The starting design was a 115-residue nanobody against a DUF4398 domain-containing protein from a Bdellovibrionales bacterium, and it lay across a mostly helical surface. All structures and changes in binding described here were computed, with none measured experimentally. Residues are numbered sequentially along each chain, without an antibody numbering scheme.

Target sequence: MVALGLWGCASSPPVAEYAIARTALESAREKEAARYASGYWHRAEEYYRKGEKAFQDSDFNGARGYFERARIFAEKAENSTRLKLFQTGEGIP

Starting design: QVQLQESGGGLVQPGGSLRLSCAASGSISSIEAIGWYRQPPGKQREWVATITNEGIIIYADSVKGRFAISRDNAKNTVYLQMNDLKPEDTAVYYCNAWRRGRLSWGQGTQVTVSS

Here is the predicted structure of the unmutated complex.
Amino acid sequence: MVALGLWGCASSPPVAEYAIARTALESAREKEAARYASGYWHRAEEYYRKGEKAFQDSDFNGARGYFERARIFAEKAENSTRLKLFQTGEGIP
Amino acid sequence: QVQLQESGGGLVQPGGSLRLSCAASGSISSIEAIGWYRQPPGKQREWVATITNEGIIIYADSVKGRFAISRDNAKNTVYLQMNDLKPEDTAVYYCNAWRRGRLSWGQGTQVTVSS
Repeated sequence: MVALGLWGCASSPPVAEYAIARTALESAREKEAARYASGYWHRAEEYYRKGEKAFQDSDFNGARGYFERARIFAEKAENSTRLKLFQTGEGIP
Repeated sequence: QVQLQESGGGLVQPGGSLRLSCAASGSISSIEAIGWYRQPPGKQREWVATITNEGIIIYADSVKGRFAISRDNAKNTVYLQMNDLKPEDTAVYYCNAWRRGRLSWGQGTQVTVSS
């Protein structure tokens, strides 16, 4: 299915970016990234909150940018967490 | 995967009202956002309204004040109440849903506003 109109309109709401950012934050939270990668996690949360405010204010271009940054930092937080757990031998259940 | 089914479309006279339903066959509790879109005859599909899991509701300018989106979690259904319908509202209406970063579309329901 092709989501026509969503990809070519700058004033379109950034629903995709919102959904992907939420998923990335939830994935990182489930891995305890707030504990093991707090810097990246804090940045991700900060950008996500800014994205939500911009979304509520109908600033869709701003919200899109904030959600994209939130996703990026959530992914960094999760990756950093996995590396730390591997390096410390935290591979047990 | 979320499976979505629209219903409630039909033929209505200008100034009339219709209520569209978007029923989800899976759990709605993990859905990040549900949106309504429409494809008028011979035109590209356009965004109409969105409701997020956190309660953010936004509308396209062309429908503000006439359409209202709402959500019934007990029935796993999202509604689009359409009031003061105009011939230019004639379209196939689709709902979609984002769940866990993945997009699903319904098959559409026809709304025709004509004398």

In CDR1, binder E32 rested on target A19 and R22 and hydrogen-bonded to T23. In CDR2, T50, T52 and I56 met target V15, Y18 and Q56, respectively, while I58 lay against F55 and F60. Binder E54 formed a salt bridge with target R22 and a hydrogen bond with Y48, close to the like-charged target E52. Framework W47 touched target P13, and CDR3 residue W98 covered target V15, A16 and A19.

Round 1 tested W98→Y, at the binder residue over that small nonpolar patch. The edit was predicted to improve binding and was carried forward. Tyrosine kept all three contacts, and the pose shifted, bringing binder A33, E54 and I58 against target V15, Y18 and Q56, respectively. The smaller ring may have let the binder settle closer.

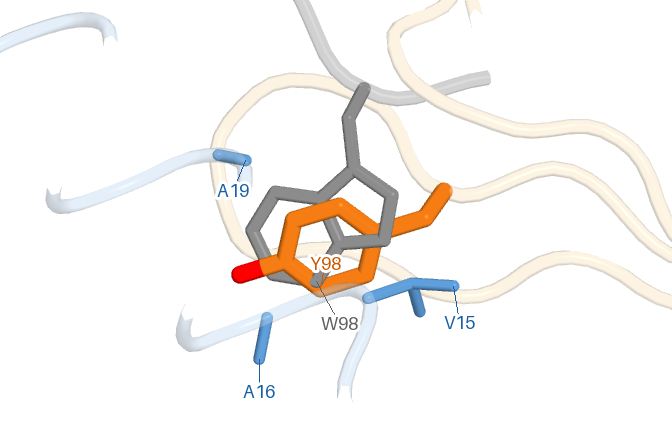
W98→Y beside target V15, A16 and A19, with the old side chain gray, the new one orange and target residues blue. Throughout, dashed lines are the polar contacts of just the one model drawn; the text goes by what most predictions agree on, which may be fewer bonds.

Round 2 made E54→D, shortening the acid that engaged target Y18, R22 and Y48. Following this edit, the complex showed greatly impaired predicted binding, and no reliable pose emerged. Aspartate keeps the charge but is one methylene shorter, so it probably could not reach the same partners.

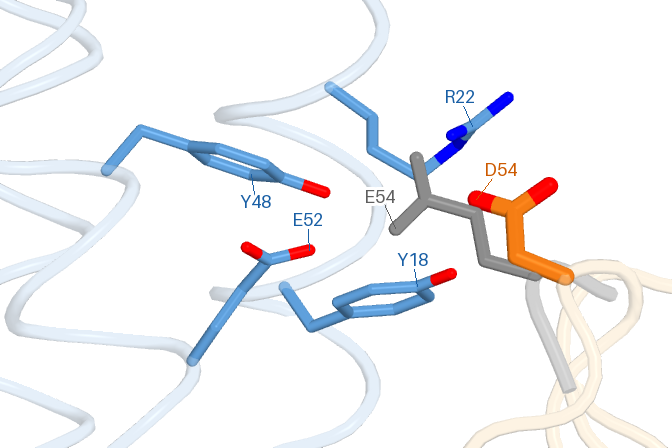
E54→D overlaid on the working design's pose, with target Y18, R22, Y48 and E52.

Round 3 combined N53→D/E54→W/I58→L. Binder N53 had hydrogen-bonded to target Y18, E54 had paired with R22, and I58 had touched P13, F55, Q56 and F60. The variant was expected to bind far less tightly than the working design and could not be placed with confidence. Losing the salt bridge was a plausible cause, although the edits were not separated.

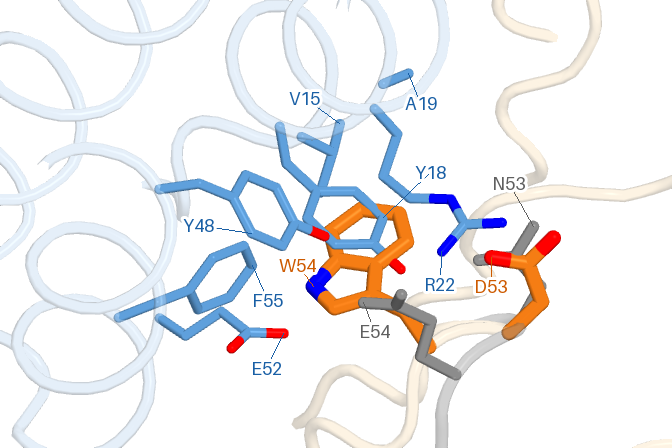
E54→W/N53→D overlaid on the working design's pose, with target residues including Y18, R22 and Y48.

Round 4 introduced Y98→K at the ring covering target V15, A16 and A19. Compared with the working design, it produced much looser predicted binding and no dependable pose. A flexible, charged side chain was presumably a poor cover for this nonpolar patch.

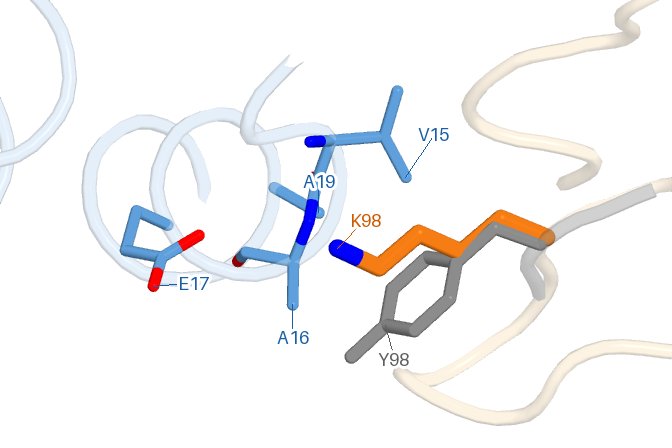
Y98→K overlaid on the working design's pose, with target V15, A16, E17 and A19.

Round 5 brought together A33→W/E54→Y/I58→V. Binder A33 had touched target V15, E54 had bridged to R22, and I58 had rested on P13, F55, Q56 and F60. With these edits in place, the binder was predicted to bind far worse, and its position was unresolved. Crowding at 33, loss of charge at 54 and reduced packing at 58 could each have contributed.

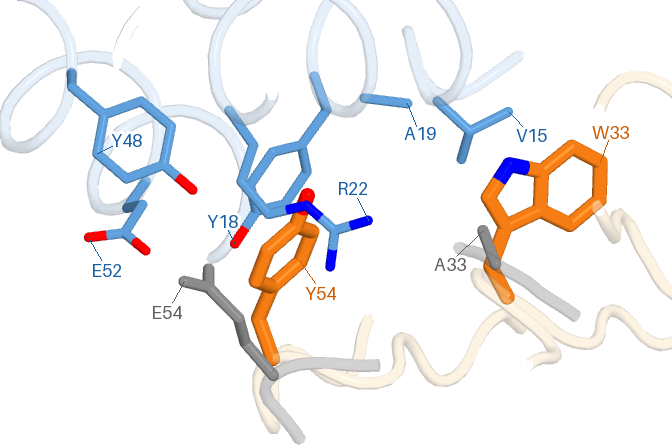
E54→Y/A33→W with target residues including V15, Y18, R22 and Y48.

Round 6 applied E32→D/T52→L/I56→V. By then, binder E32 touched target A19, T52 touched Y18 and F55, and I56 touched target E52 and Q56. The edits appeared in the prediction to improve binding greatly, and all three were kept. Binder D32 formed a salt bridge with target R22, despite lying near E26. L52 retained both aromatic neighbors, and V56 retained only Q56. Binder A33 moved from target V15 to Y18, while N53 gained a hydrogen bond to R22 and now bonded to Y18 through the backbone. Extra polar contacts at R22 and a more hydrophobic residue against the rings may have helped, but no single edit could be credited.

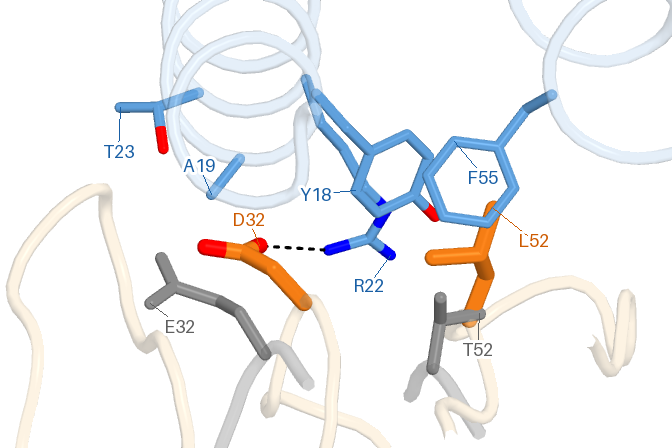
E32→D/T52→L with target Y18, A19, R22, T23 and F55.

Round 7 made R100→G, removing a CDR3 side chain that only grazed target T23. Predicted binding was impaired following the edit, which was discarded. Glycine grazed T23 too, so the contacts did not explain the loss, though a more flexible loop might.

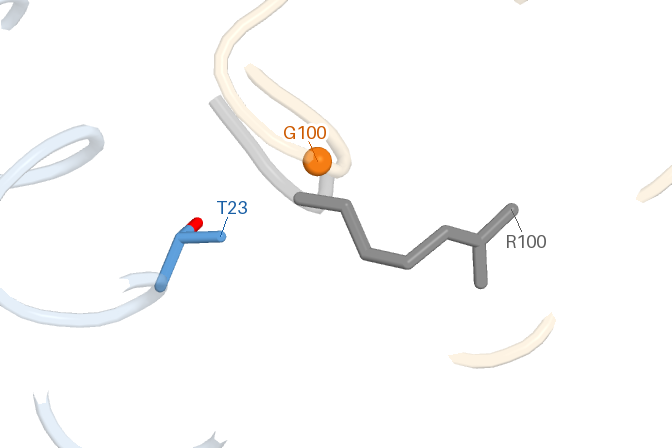
R100→G beside target T23.

Round 8 tested E54→D/I58→L/Y98→D. Binder E54 had bonded to target Y18, R22 and Y48, I58 had met P13, F55, Q56 and F60, and Y98 had covered V15, A16 and A19. The variant was expected to bind much less tightly and yielded no trustworthy pose. E54→D had been damaging by itself, and a charge on the nonpolar patch may have added to the harm.

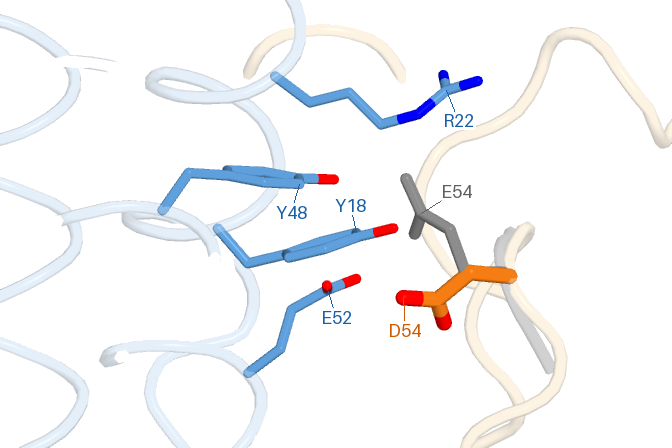
E54→D overlaid on the working design's pose, with target Y18, R22, Y48 and E52.

Round 9 introduced T50→V, where the threonine made only glancing contact with target P13, V15 and F55. It produced tighter predicted binding and joined the working design. Valine packed against target V15, although binder I58 lost its contact with Q56. Replacing a hydroxyl with a methyl group, at nearly the same size, probably suited these nonpolar surroundings.

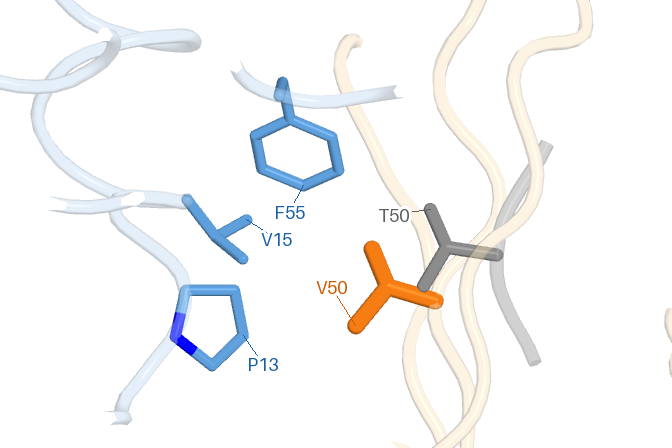
T50→V with target P13, V15 and F55.

Round 10 made S30→Y at a CDR1 position that just brushed target R22. With tyrosine in place, the binder was predicted to bind about the same, and the edit was not adopted. The ring also only brushed R22, suggesting that this position lay at the margin of the interface.

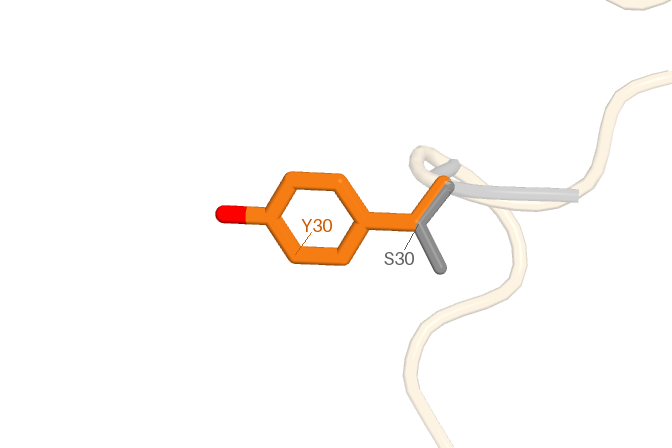
S30→Y, with no target residue near enough to be drawn.

Round 11 combined D32→E/L52→T/R100→G. Binder D32 had touched target A19 and paired with R22, L52 had lain on Y18 and F55, and R100 had grazed T23. The edits were predicted to impair binding severely, and no pose could be assigned reliably. This was consistent with a benefit from D32 or L52, but the accompanying R100→G was already unfavorable alone.

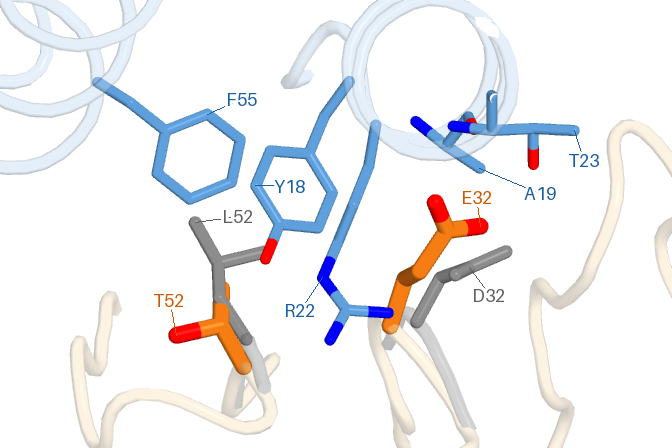
D32→E/L52→T overlaid on the working design's pose, with target Y18, A19, R22, T23 and F55.

Round 12 tested A33→F, enlarging a side chain that sat against target Y18. Following the edit, computed binding fell sharply and the placement became uncertain. There was probably too little room for a phenyl ring so close to the helix.

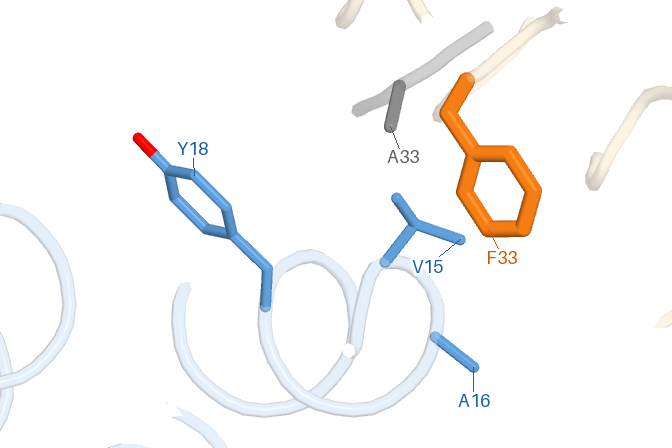
A33→F with target V15, A16 and Y18.

Round 13 applied A33→P/Y98→F/G101→S. Binder A33 had touched target Y18, Y98 had covered V15, A16 and A19, and the G101 backbone had hydrogen-bonded to T23. The variant was expected to bind far less tightly than the working design. F98 and S101 kept those contacts, S101 added target I20, and P33 spread over V15, Y18 and A19. Binder R100 gained a backbone bond to T23, but N53 lost its backbone bond to Y18 and D32 left A19. These mixed changes did not readily explain so large a drop, and the edits may have strained the loops.

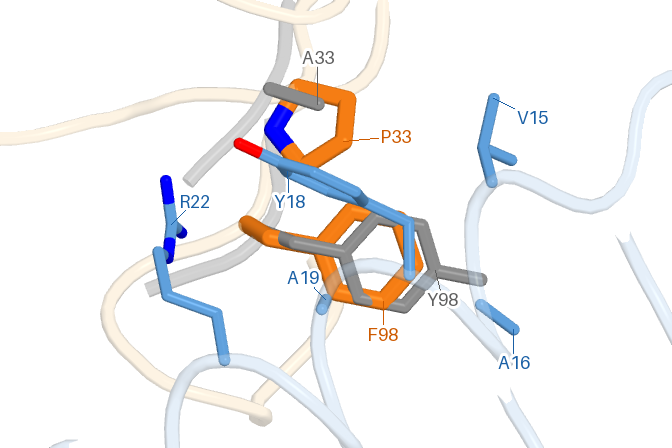
Y98→F/A33→P with target V15, A16, Y18, A19 and R22.

Round 14 made E54→Q/V56→Y/Y98→H. Binder E54 had bonded to target Y18, R22 and Y48, V56 had touched Q56, and Y98 had covered the nonpolar patch. Compared with the working design, the edits gave much looser predicted binding. H98 kept the patch contacts and Y56 added target E52, but Q54 only skimmed its neighbors, without the salt bridge or hydrogen bonds. This suggested that position 54 needed charge as well as length, although the other edits could have contributed.

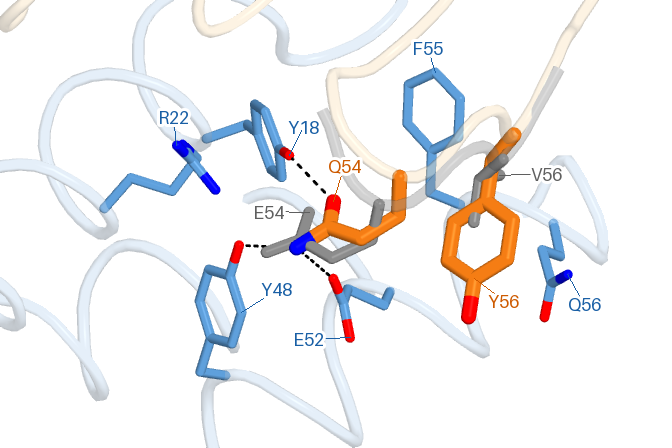
E54→Q/V56→Y with target Y18, R22, Y48, E52, F55 and Q56.

Round 15 combined E54→D/V56→L/I58→F. Binder E54 had held the same three polar partners, V56 had met target Q56, and I58 had met P13, F55 and F60. With these edits, the binder was predicted to bind far worse. D54 lost its bonds yet stayed near the like-charged target E52, supporting the idea that aspartate was too short. L56 kept Q56 and F58 lost P13, while binder A33 and W47 parted from target Y18 and F60, respectively.

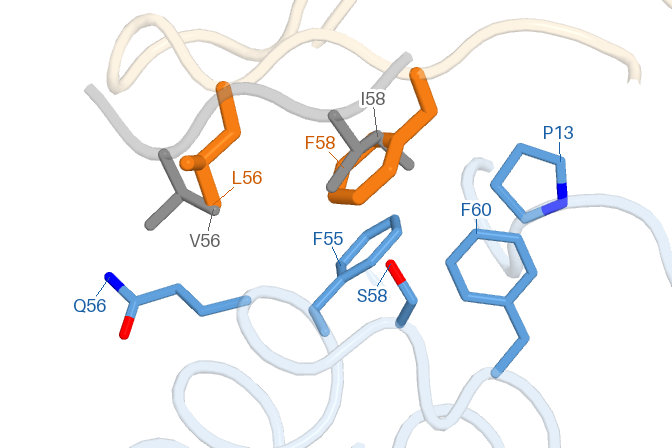
I58→F/V56→L with target P13, F55, Q56, S58 and F60.

Round 16 introduced L52→R at the binder residue lying on target Y18 and F55. The edit appeared in the model to impair binding greatly. The pose shifted, arginine made only slight contact with target V15, and binder D32 lost its salt bridge to R22. The aromatic site probably could not accommodate a long, charged side chain.

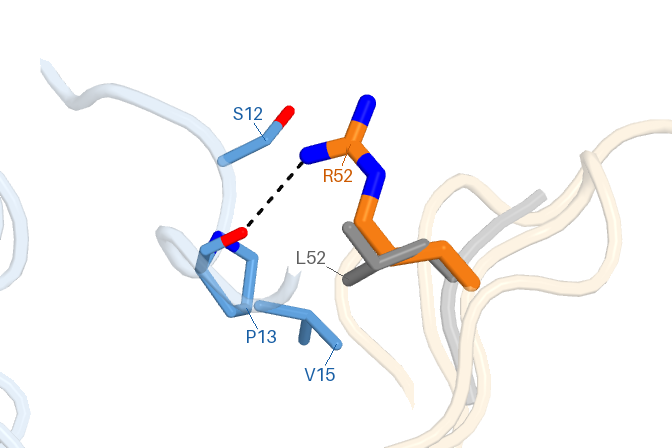
L52→R with the old binder overlaid on the new pose, beside target S12, P13 and V15.

Round 17 tested V50→L, enlarging the residue against target V15. Following the edit, the complex showed weaker predicted binding, so valine stayed. Leucine added target P13, and binder I58 regained Q56, so lost contacts did not account for the result. The compact, β-branched valine may simply have fitted better.

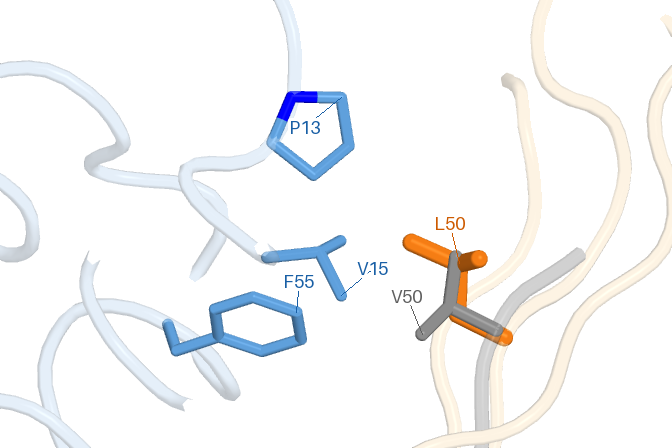
V50→L with target P13, V15 and F55.

The best design was the one reached in round 9, carrying E32→D/T50→V/T52→L/I56→V/W98→Y. It was predicted to bind far better than the starting design, with a confidently modelled interface.

Final design: QVQLQESGGGLVQPGGSLRLSCAASGSISSIDAIGWYRQPPGKQREWVAVILNEGVIIYADSVKGRFAISRDNAKNTVYLQMNDLKPEDTAVYYCNAYRRGRLSWGQGTQVTVSS

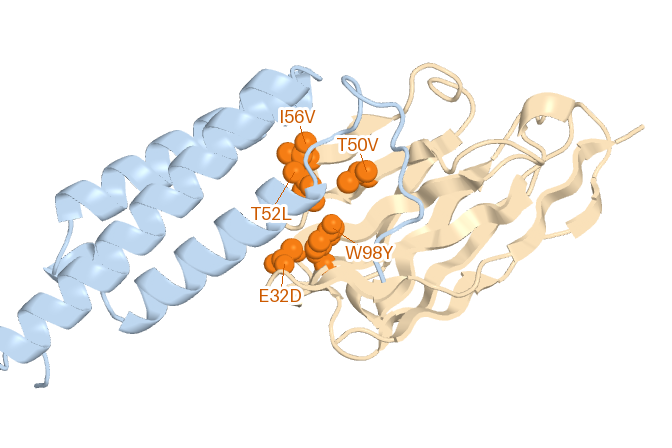
The whole final complex, with the target pale blue, the binder pale orange and side chains that differ from the start as orange spheres.

Overall, the predictions favored closely fitting side chains on the target's nonpolar surface, with acids around its R22. At binder position 54 they favored glutamate, which could reach target R22, Y18 and Y48 together. Binder D32 and N53 also engaged R22. The V15/A16/A19 patch was best covered by tyrosine at binder position 98, with valine at 50 also meeting V15 and a small alanine at 33 against Y18. Leucine at binder position 52 lay on target Y18 and F55, and valine at 56 on Q56, although these two and D32 were supported only as a group. Binder W47 and I58 covered target P13 and F60, but neither was varied alone.

The predictions argued against shortening E54, placing long charged residues at binder positions 52 or 98, adding an aromatic ring at 33, going beyond valine's size at 50, and replacing R100 with glycine. Neutral replacements of E54 also fared poorly, though only in combination with other edits. Added contacts did not by themselves bring better predicted binding.